# Fitting an antibody to the strands of a DUF2914 domain

Aromatic rings and lysines make an awkward surface to bind. Rings favor close, greasy contact, while burying a lysine's charge without a partner is costly. Both line this largely strand-built site on a DUF2914 domain-containing protein from Bacteria candidate phyla.

Target sequence: MPAEKINEKIKAGVVFGAAGPVPRWFTWRKKKILVTSVNYKWKSTDGKAVLLHFAVSADSGNYEISFNRDSMEWKLLKSEIL

Starting antibody Fv: VH: EVQLVESGGGLVQPGGSLRLSCAASGFSFRLGWMHWVRQAPGKGLEWVARIEVDGGDTRYADSVKGRFTISADTSKNTAYLQMNSLRAEDTAVYYCSRGPGPFPGFLRVWGQGTLVTVSS VL: DIQMTQSPSSLSASVGDRVTITCRASQDVYNNLAWYQQKPGKAPKLLIYSAKILQSGVPSRFSGSRSGTDFTLTISSLQPEDFATYYCQQNYDDLLTFGQGTKVEIK

Folding the sequences together gives this model.
Amino acid sequence: MPAEKINEKIKAGVVFGAAGPVPRWFTWRKKKILVTSVNYKWKSTDGKAVLLHFAVSADSGNYEISFNRDSMEWKLLKSEIL
Amino acid sequence: EVQLVESGGGLVQPGGSLRLSCAASGFSFRLGWMHWVRQAPGKGLEWVARIEVDGGDTRYADSVKGRFTISADTSKNTAYLQMNSLRAEDTAVYYCSRGPGPFPGFLRVWGQGTLVTVSS
Amino acid sequence: DIQMTQSPSSLSASVGDRVTITCRASQDVYNNLAWYQQKPGKAPKLLIYSAKILQSGVPSRFSGSRSGTDFTLTISSLQPEDFATYYCQQNYDDLLTFGQGTKVEIK
């Protein structure tokens, strides 16, 4: 299935290490999605905001989630449901 | 076979404009990231710009910001680089390249390059 | 901006030699590091992505490693077709920064 753009606020469970947040799970539309692997991470800047991006896998599919370091907000940006 | 073919290079005077094209074949242009990378004669590689094909999200190197515009037309499987206010230091071979699927990043597919010469 | 410093800028080697090329990032880029090979008059070719993963079709004599912000490309037994210029490239932030390149020449 092709990826879909979502762009919705989510809640995420994270572990903070020396390299910053590592997402372990998130909730989206009342479902808890467990992260089975973090495949790729990168950062972007949009004006003053720094966003950390995570490409993650779960049993249900692949997701791109972001963390806004200024607002502390997590979003689901894209989903590719299996 | 997946191919990228650049065109539109040539000789142009400083202050001039030029539009490069990058035609994709052998795959669907629906998703992913397209990049332009340039290489001045005898020099190393310099990333220039990228675009998320499906969202229009763009980023530019500081050296070209405000002068170059990257774009894509999914109906034609083609990416473009509009270059305005050209300078001698923009002289280079310009490559287009395709990144991995939904992630910005490493450059898996490369075209053969097109030469742009900016001289008075 | 994240700077990538490659060393050496050039080296001379013989067929069969073990060759190592290093690349240092000015800040942490995690595993967001790729290696490319470029022969004269040709486009670059991806060798390694995610610091250590070999691109499909690339000979197993090529390998990559990471220690913190230090990255190494190794050619275990140099072949005639390996004489080329090699570039590292970080892809952690919005600016895809290349190292300045390492030219591998025939001794």

Numbering is sequential along each chain. All structures and binding verdicts here come from computation, and none from experiment. Each variant is built on and compared with the current lead, initially the starting antibody.

## Heavy-chain P to Q at position 104

This CDR-H3 proline rests against target W42. What does a flexible, polar glutamine do here?

Prediction: The change is tolerated, and the lead stands. Q104 lies against target Y40, which gains a hydrogen bond from the heavy-chain G105 backbone. Heavy-chain R59 loses its bond to target T45, so gains and losses may cancel.

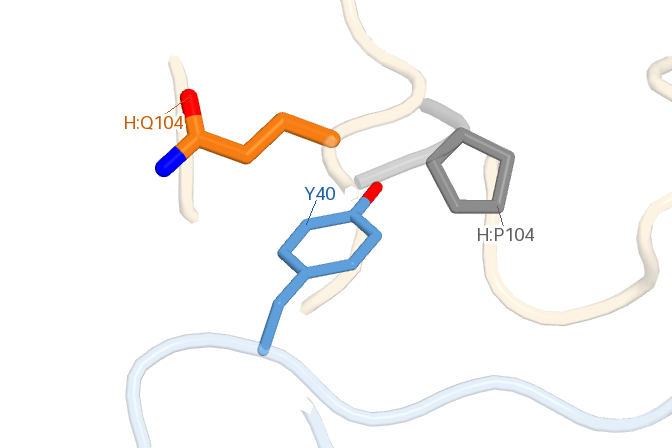
Heavy-chain P to Q at position 104 near target Y40, with the old binder overlaid on the new pose: old side chain gray, new orange, target blue. These views use one predicted model apiece and draw its polar contacts as dashes; the text goes by what most predictions agree on, which may be fewer bonds.

## Heavy-chain L to A at position 31 and P to V at position 104

L31 touches target A3, and P104 touches target W42. How do alanine and valine compare?

Prediction: Predicted affinity holds level, leaving the lead unchanged. A31 loses contact, while V104 meets target Y40. The G105 and R59 trade recurs, and light-chain Q27 hydrogen-bonds to target K43, perhaps offsetting the shortened leucine.

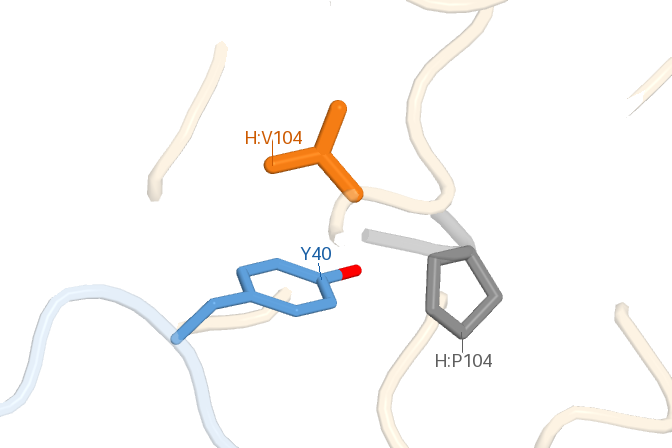
Heavy-chain P to V at position 104 near target Y40, with the old binder overlaid on the new pose.

## Light-chain N to G at position 32

N32 sits against target Y40 and hydrogen-bonds to the target K41 backbone. What happens without its side chain?

Prediction: The variant comes out behind in the prediction and is dropped. No reliable pose emerges, so its contacts are unknown. Losing an amide that grips the strand's backbone is a plausible cause.

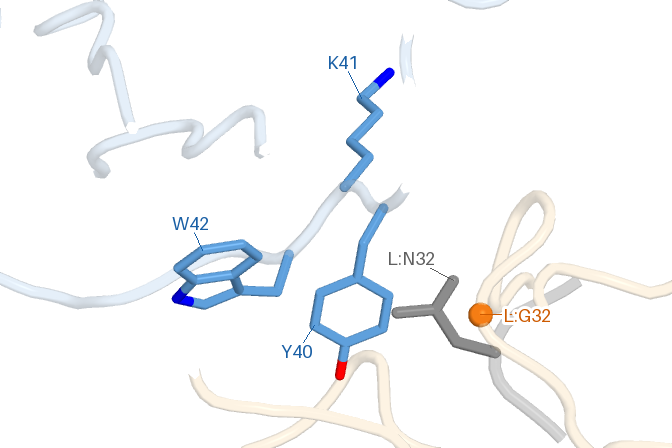
Light-chain N to G at position 32, with target Y40, K41 and W42.

## Light-chain Y to W at position 92

Y92, in CDR-L3, contacts target W42 and K43 and shares a backbone-to-backbone hydrogen bond with K43. How does a larger ring fare?

Prediction: Predicted affinity rises, making this the current lead. W92 keeps those contacts and also reaches target K41 and L52, probably because its broad indole covers more leucine and lysine hydrocarbon. Heavy-chain R30 also gains a hydrogen bond to the target A3 backbone.

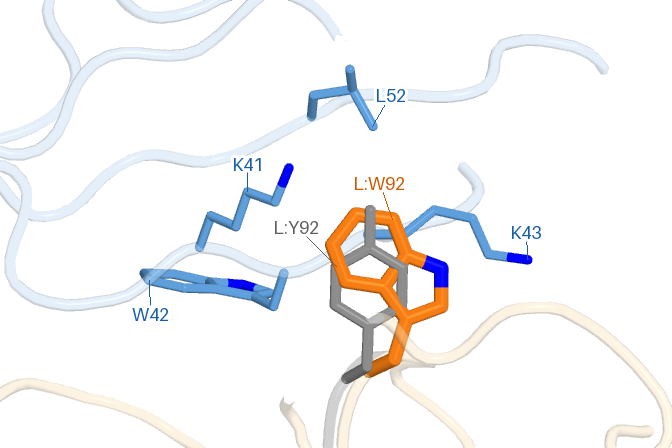
Light-chain Y to W at position 92, with target K41, W42, K43 and L52.

## Heavy-chain D to S at position 57

D57, in CDR-H2, makes no lasting contact with the target. Does its charge matter?

Prediction: Serine is predicted to be tolerated, and the lead stays. It too remains out of contact, which likely explains the indifference.

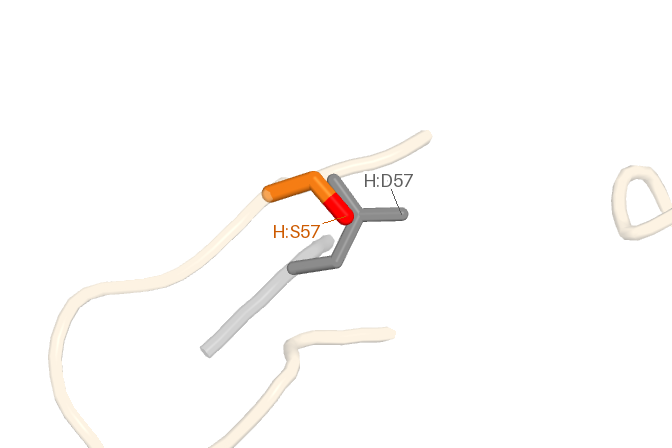
Heavy-chain D to S at position 57, with no target residue close enough to draw.

## Heavy-chain G to D at position 55 and P to Y at position 104

G55 grazes target K5, and P104 rests on target W42. What follows when both grow?

Prediction: Predicted affinity falls, so neither change is kept. D55 meets target K5, and Y104 lies against target N39 and Y40. Target Y40 gains hydrogen bonds but loses heavy-chain F103, while heavy-chain R30 and light-chain D94 lose their bonds to the target backbone. The rearrangement may cost more than it returns, though neither change is isolated.

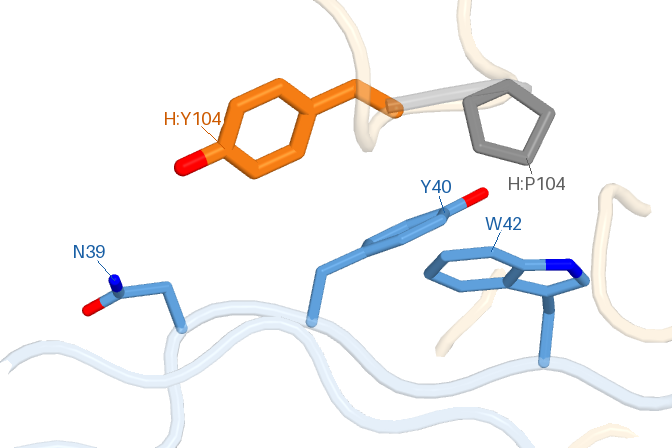
Heavy-chain P to Y at position 104, with target N39, Y40 and W42.

## Light-chain Y to D at position 30 and D to N at position 93

Y30 covers target A19 and K41, while D93 forms a salt bridge with target K43. What does relocating the negative charge do?

Prediction: The pair is predicted to be damaging and is discarded. D30 forms a salt bridge with K41 but leaves A19, and N93 only brushes K43. The new bridge apparently cannot repay losing both the ring and the old bridge.

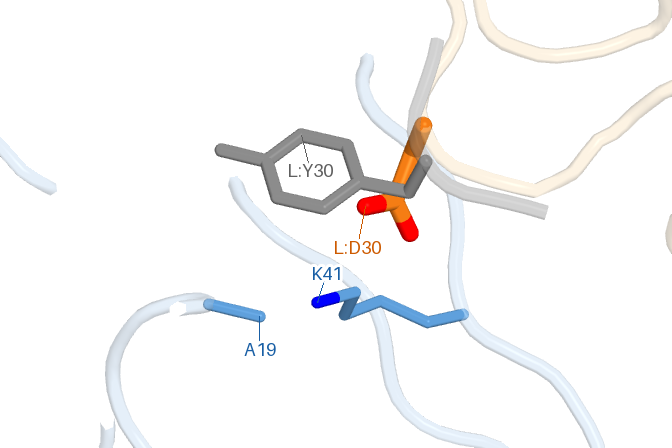
Light-chain Y to D at position 30, with target A19 and K41.

## Heavy-chain R to Y at position 30

R30 hydrogen-bonds to the target A3 backbone. How does tyrosine compare?

Prediction: The variant draws level, and the lead is retained. Tyrosine also bonds to that backbone, suggesting that arginine's charge is dispensable.

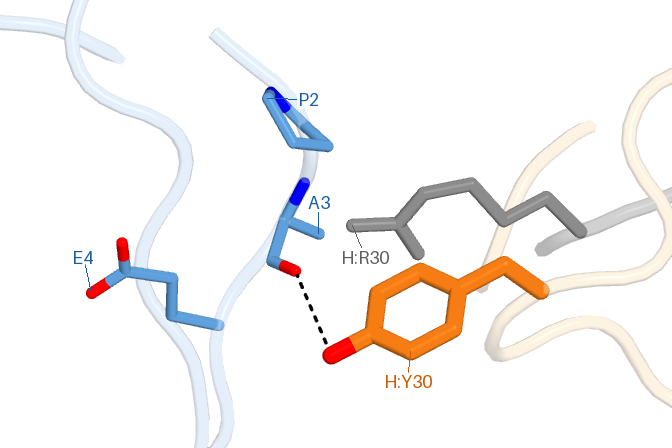
Heavy-chain R to Y at position 30, with target P2, A3 and E4.

## Heavy-chain L to M at position 31

L31 leans on target A3. Does an unbranched side chain make a difference?

Prediction: Predicted affinity barely moves, so leucine stays. Methionine supplies a similar nonpolar contact with A3, and a new bond from the light-chain N91 backbone to target Y40 brings no evident benefit.

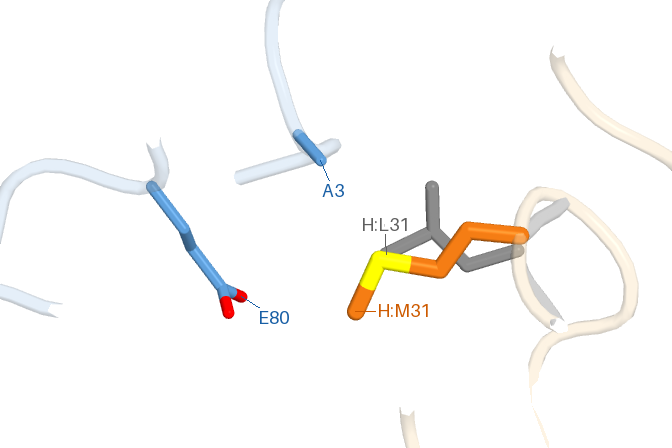
Heavy-chain L to M at position 31, with target A3 and E80.

## Heavy-chain R to I at position 59 and G to Y at position 105

R59 hydrogen-bonds to the target T45 backbone, and G105 skims target Y40. What do two more hydrophobic residues bring?

Prediction: Together they are predicted to be tolerated, without displacing the lead. I59 loses contact, while Y105 settles against target Y40 and W42. Heavy-chain F103 leaves Y40, and heavy-chain E52 gains a salt bridge with target K5. The exchanges seem to balance.

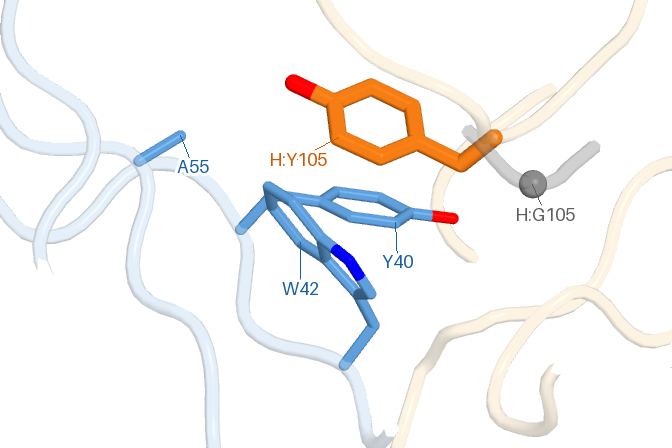
Heavy-chain G to Y at position 105, with target Y40, W42 and A55.

## Heavy-chain W to Y at position 33 and F to L at position 103

W33 has no persistent target contact, while F103 touches target Y40 and A55. How do smaller side chains fare?

Prediction: This variant comes out ahead in the prediction and becomes the current lead. L103 nestles against target Y40 and W42, Y33 just reaches target K78, and heavy-chain D54 meets target K5. Leucine may fit those target rings better, but the credit belongs to the pair.

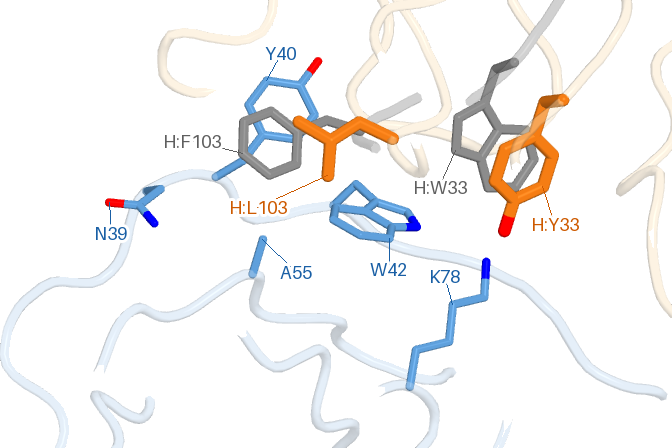
Heavy-chain F to L at position 103 and W to Y at position 33, with target N39, Y40, W42, A55 and K78.

## Heavy-chain P to F at position 102 and P to Q at position 104

P102 stays clear of the target, while P104 touches target W42. What comes of replacing both CDR-H3 prolines?

Prediction: Predicted affinity drops, and the lead stands. F102 spreads over target N62, Y63, E64, K78 and E80, and Q104 still touches W42. However, heavy-chain L103 loses W42, and contacts with target K5 and K41 lapse. Removing both prolines may loosen the loop too much.

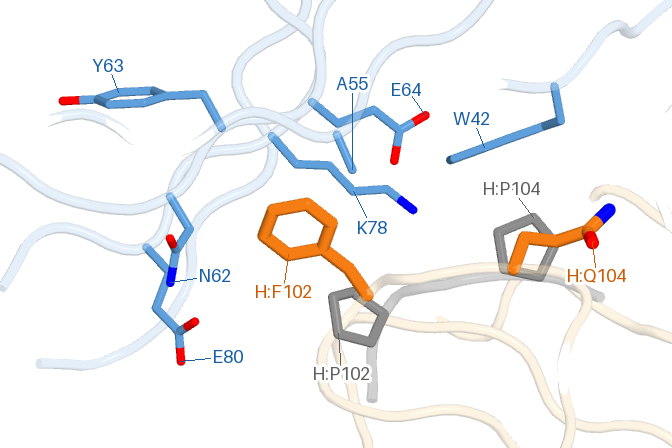
Heavy-chain P to F at position 102 and P to Q at position 104, with target W42, N62, Y63, E64, K78 and E80.

## Heavy-chain D to S at position 57 and P to F at position 102

Neither D57 nor P102 engages the target. How does this pairing do?

Prediction: It is predicted to be advantageous, and both changes enter the current lead. F102 covers target A3, N62, Y63, E64 and K78, and heavy-chain L103 keeps target W42. S57 touches nothing and was neutral alone in an earlier lead, so the ring is the likelier contributor. The contrast with the previous variant suggests it needs P104 holding the loop in shape.

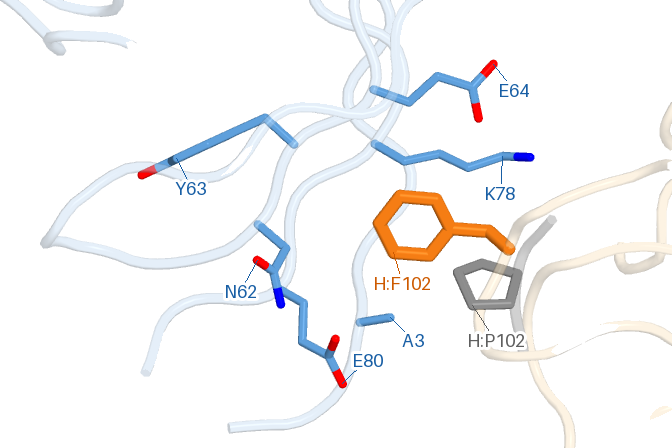
Heavy-chain P to F at position 102, with target A3, N62, Y63, E64, K78 and E80.

## Heavy-chain S to T at position 28 and E to Y at position 52

S28 sits away from the target, while E52 forms a salt bridge with target K78. What is the effect of threonine and tyrosine?

Prediction: The variant finishes behind in the prediction and is set aside. T28 makes no contact, and Y52 lies against K78 without balancing its charge. Heavy-chain Y33 hydrogen-bonds to K78, but bonds to target A3 and K5 disappear. The lost salt bridge is the leading suspect.

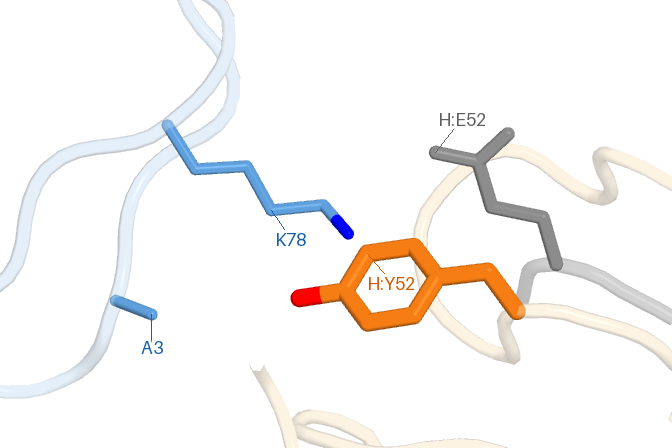
Heavy-chain E to Y at position 52, with target A3 and K78.

## Light-chain Y to F at position 30

Y30 now rests on target A19. Does its hydroxyl matter?

Prediction: Phenylalanine is predicted to be tolerated, and the lead keeps tyrosine. F30 only grazes target A19 and K41, so neither the hydroxyl nor a snug fit seems essential.

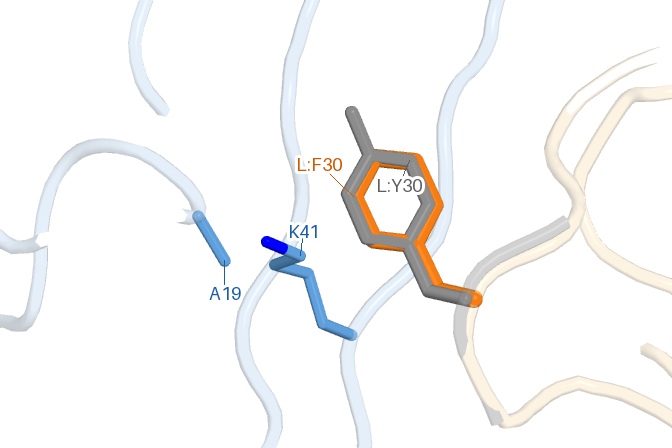
Light-chain Y to F at position 30, with target A19 and K41.

## Heavy-chain G to D at position 56 and light-chain D to L at position 93

G56 lightly touches target K5, and D93 now only skims target K43. What do aspartate and leucine offer?

Prediction: Predicted affinity falls, and both are left behind. D56 makes no contact, while L93 lies along K43. Contacts are gained elsewhere, so they do not explain the decline. Losing glycine's flexibility or the acid near K43 could be responsible.

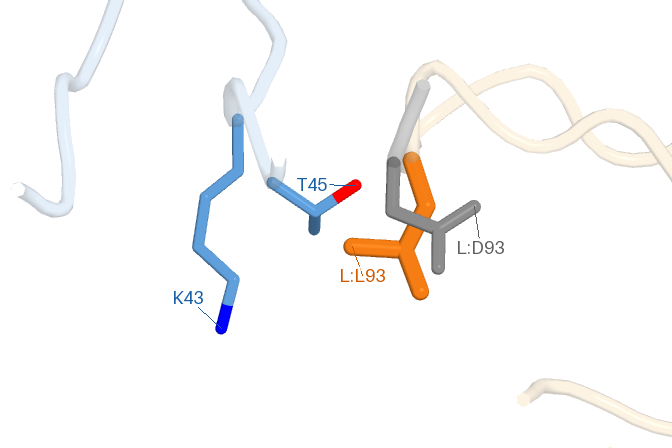
Light-chain D to L at position 93, with target K43 and T45.

## Heavy-chain E to Y at position 52 and light-chain Y to F at position 30

E52 pairs with target K78, and light-chain Y30 touches target A19. How do these changes behave together?

Prediction: Predicted affinity falls sharply, and the lead stands. Y52 again trades the salt bridge for ring contact, the heavy-chain D54 backbone loses its bond to target K5, and F30 contacts target A19 and K41. Since F30 alone was neutral in this lead, Y52 is the probable cause, though the contacts leave the size of the drop unexplained.

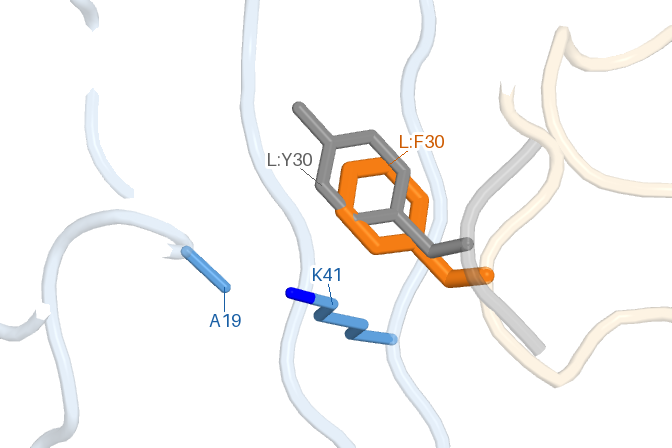
Light-chain Y to F at position 30, with target A19 and K41.

## The resulting antibody

The best design carries light-chain W92 and heavy-chain Y33, S57, F102 and L103. It comes out far ahead of the start in the prediction, with moderate confidence in the modelled interface.

Final sequence: VH: EVQLVESGGGLVQPGGSLRLSCAASGFSFRLGYMHWVRQAPGKGLEWVARIEVDGGSTRYADSVKGRFTISADTSKNTAYLQMNSLRAEDTAVYYCSRGPGFLPGFLRVWGQGTLVTVSS VL: DIQMTQSPSSLSASVGDRVTITCRASQDVYNNLAWYQQKPGKAPKLLIYSAKILQSGVPSRFSGSRSGTDFTLTISSLQPEDFATYYCQQNWDDLLTFGQGTKVEIK

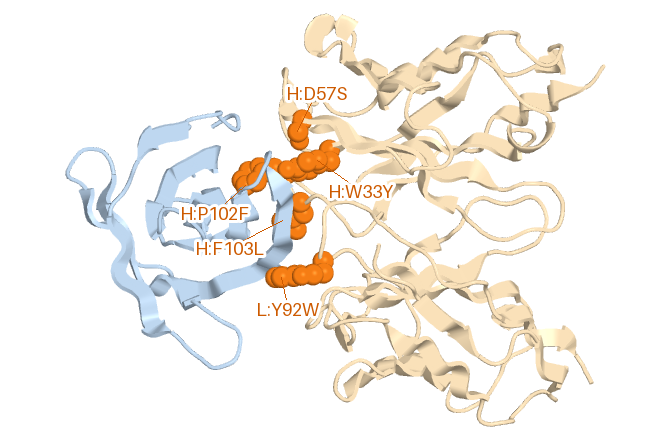
The whole final complex, target pale blue and antibody pale orange, with side chains that differ from the start as orange spheres.

## What this target wants

The predictions favor broad nonpolar contact across the strands. That means light-chain tryptophan at 92 over target K41, W42, K43 and L52, and heavy-chain phenylalanine at 102 over target N62, Y63 and E64. Heavy-chain L103, which arrived with Y33, joins P104 against target Y40 and W42.

They also favor specific polar partners: heavy-chain glutamate at 52 for target K78, and light-chain asparagine at 32 for the target K41 backbone. Light-chain N91 and D94, never varied, add hydrogen bonds to target Y40 and T45. Heavy-chain positions 30, 31 and 57 look permissive.

The predictions disfavor a ring in place of heavy-chain E52, glycine at light-chain 32, and replacing both CDR-H3 prolines together. Variants that replaced light-chain D93 or heavy-chain G55 or G56 also fell behind, although each carried a second change.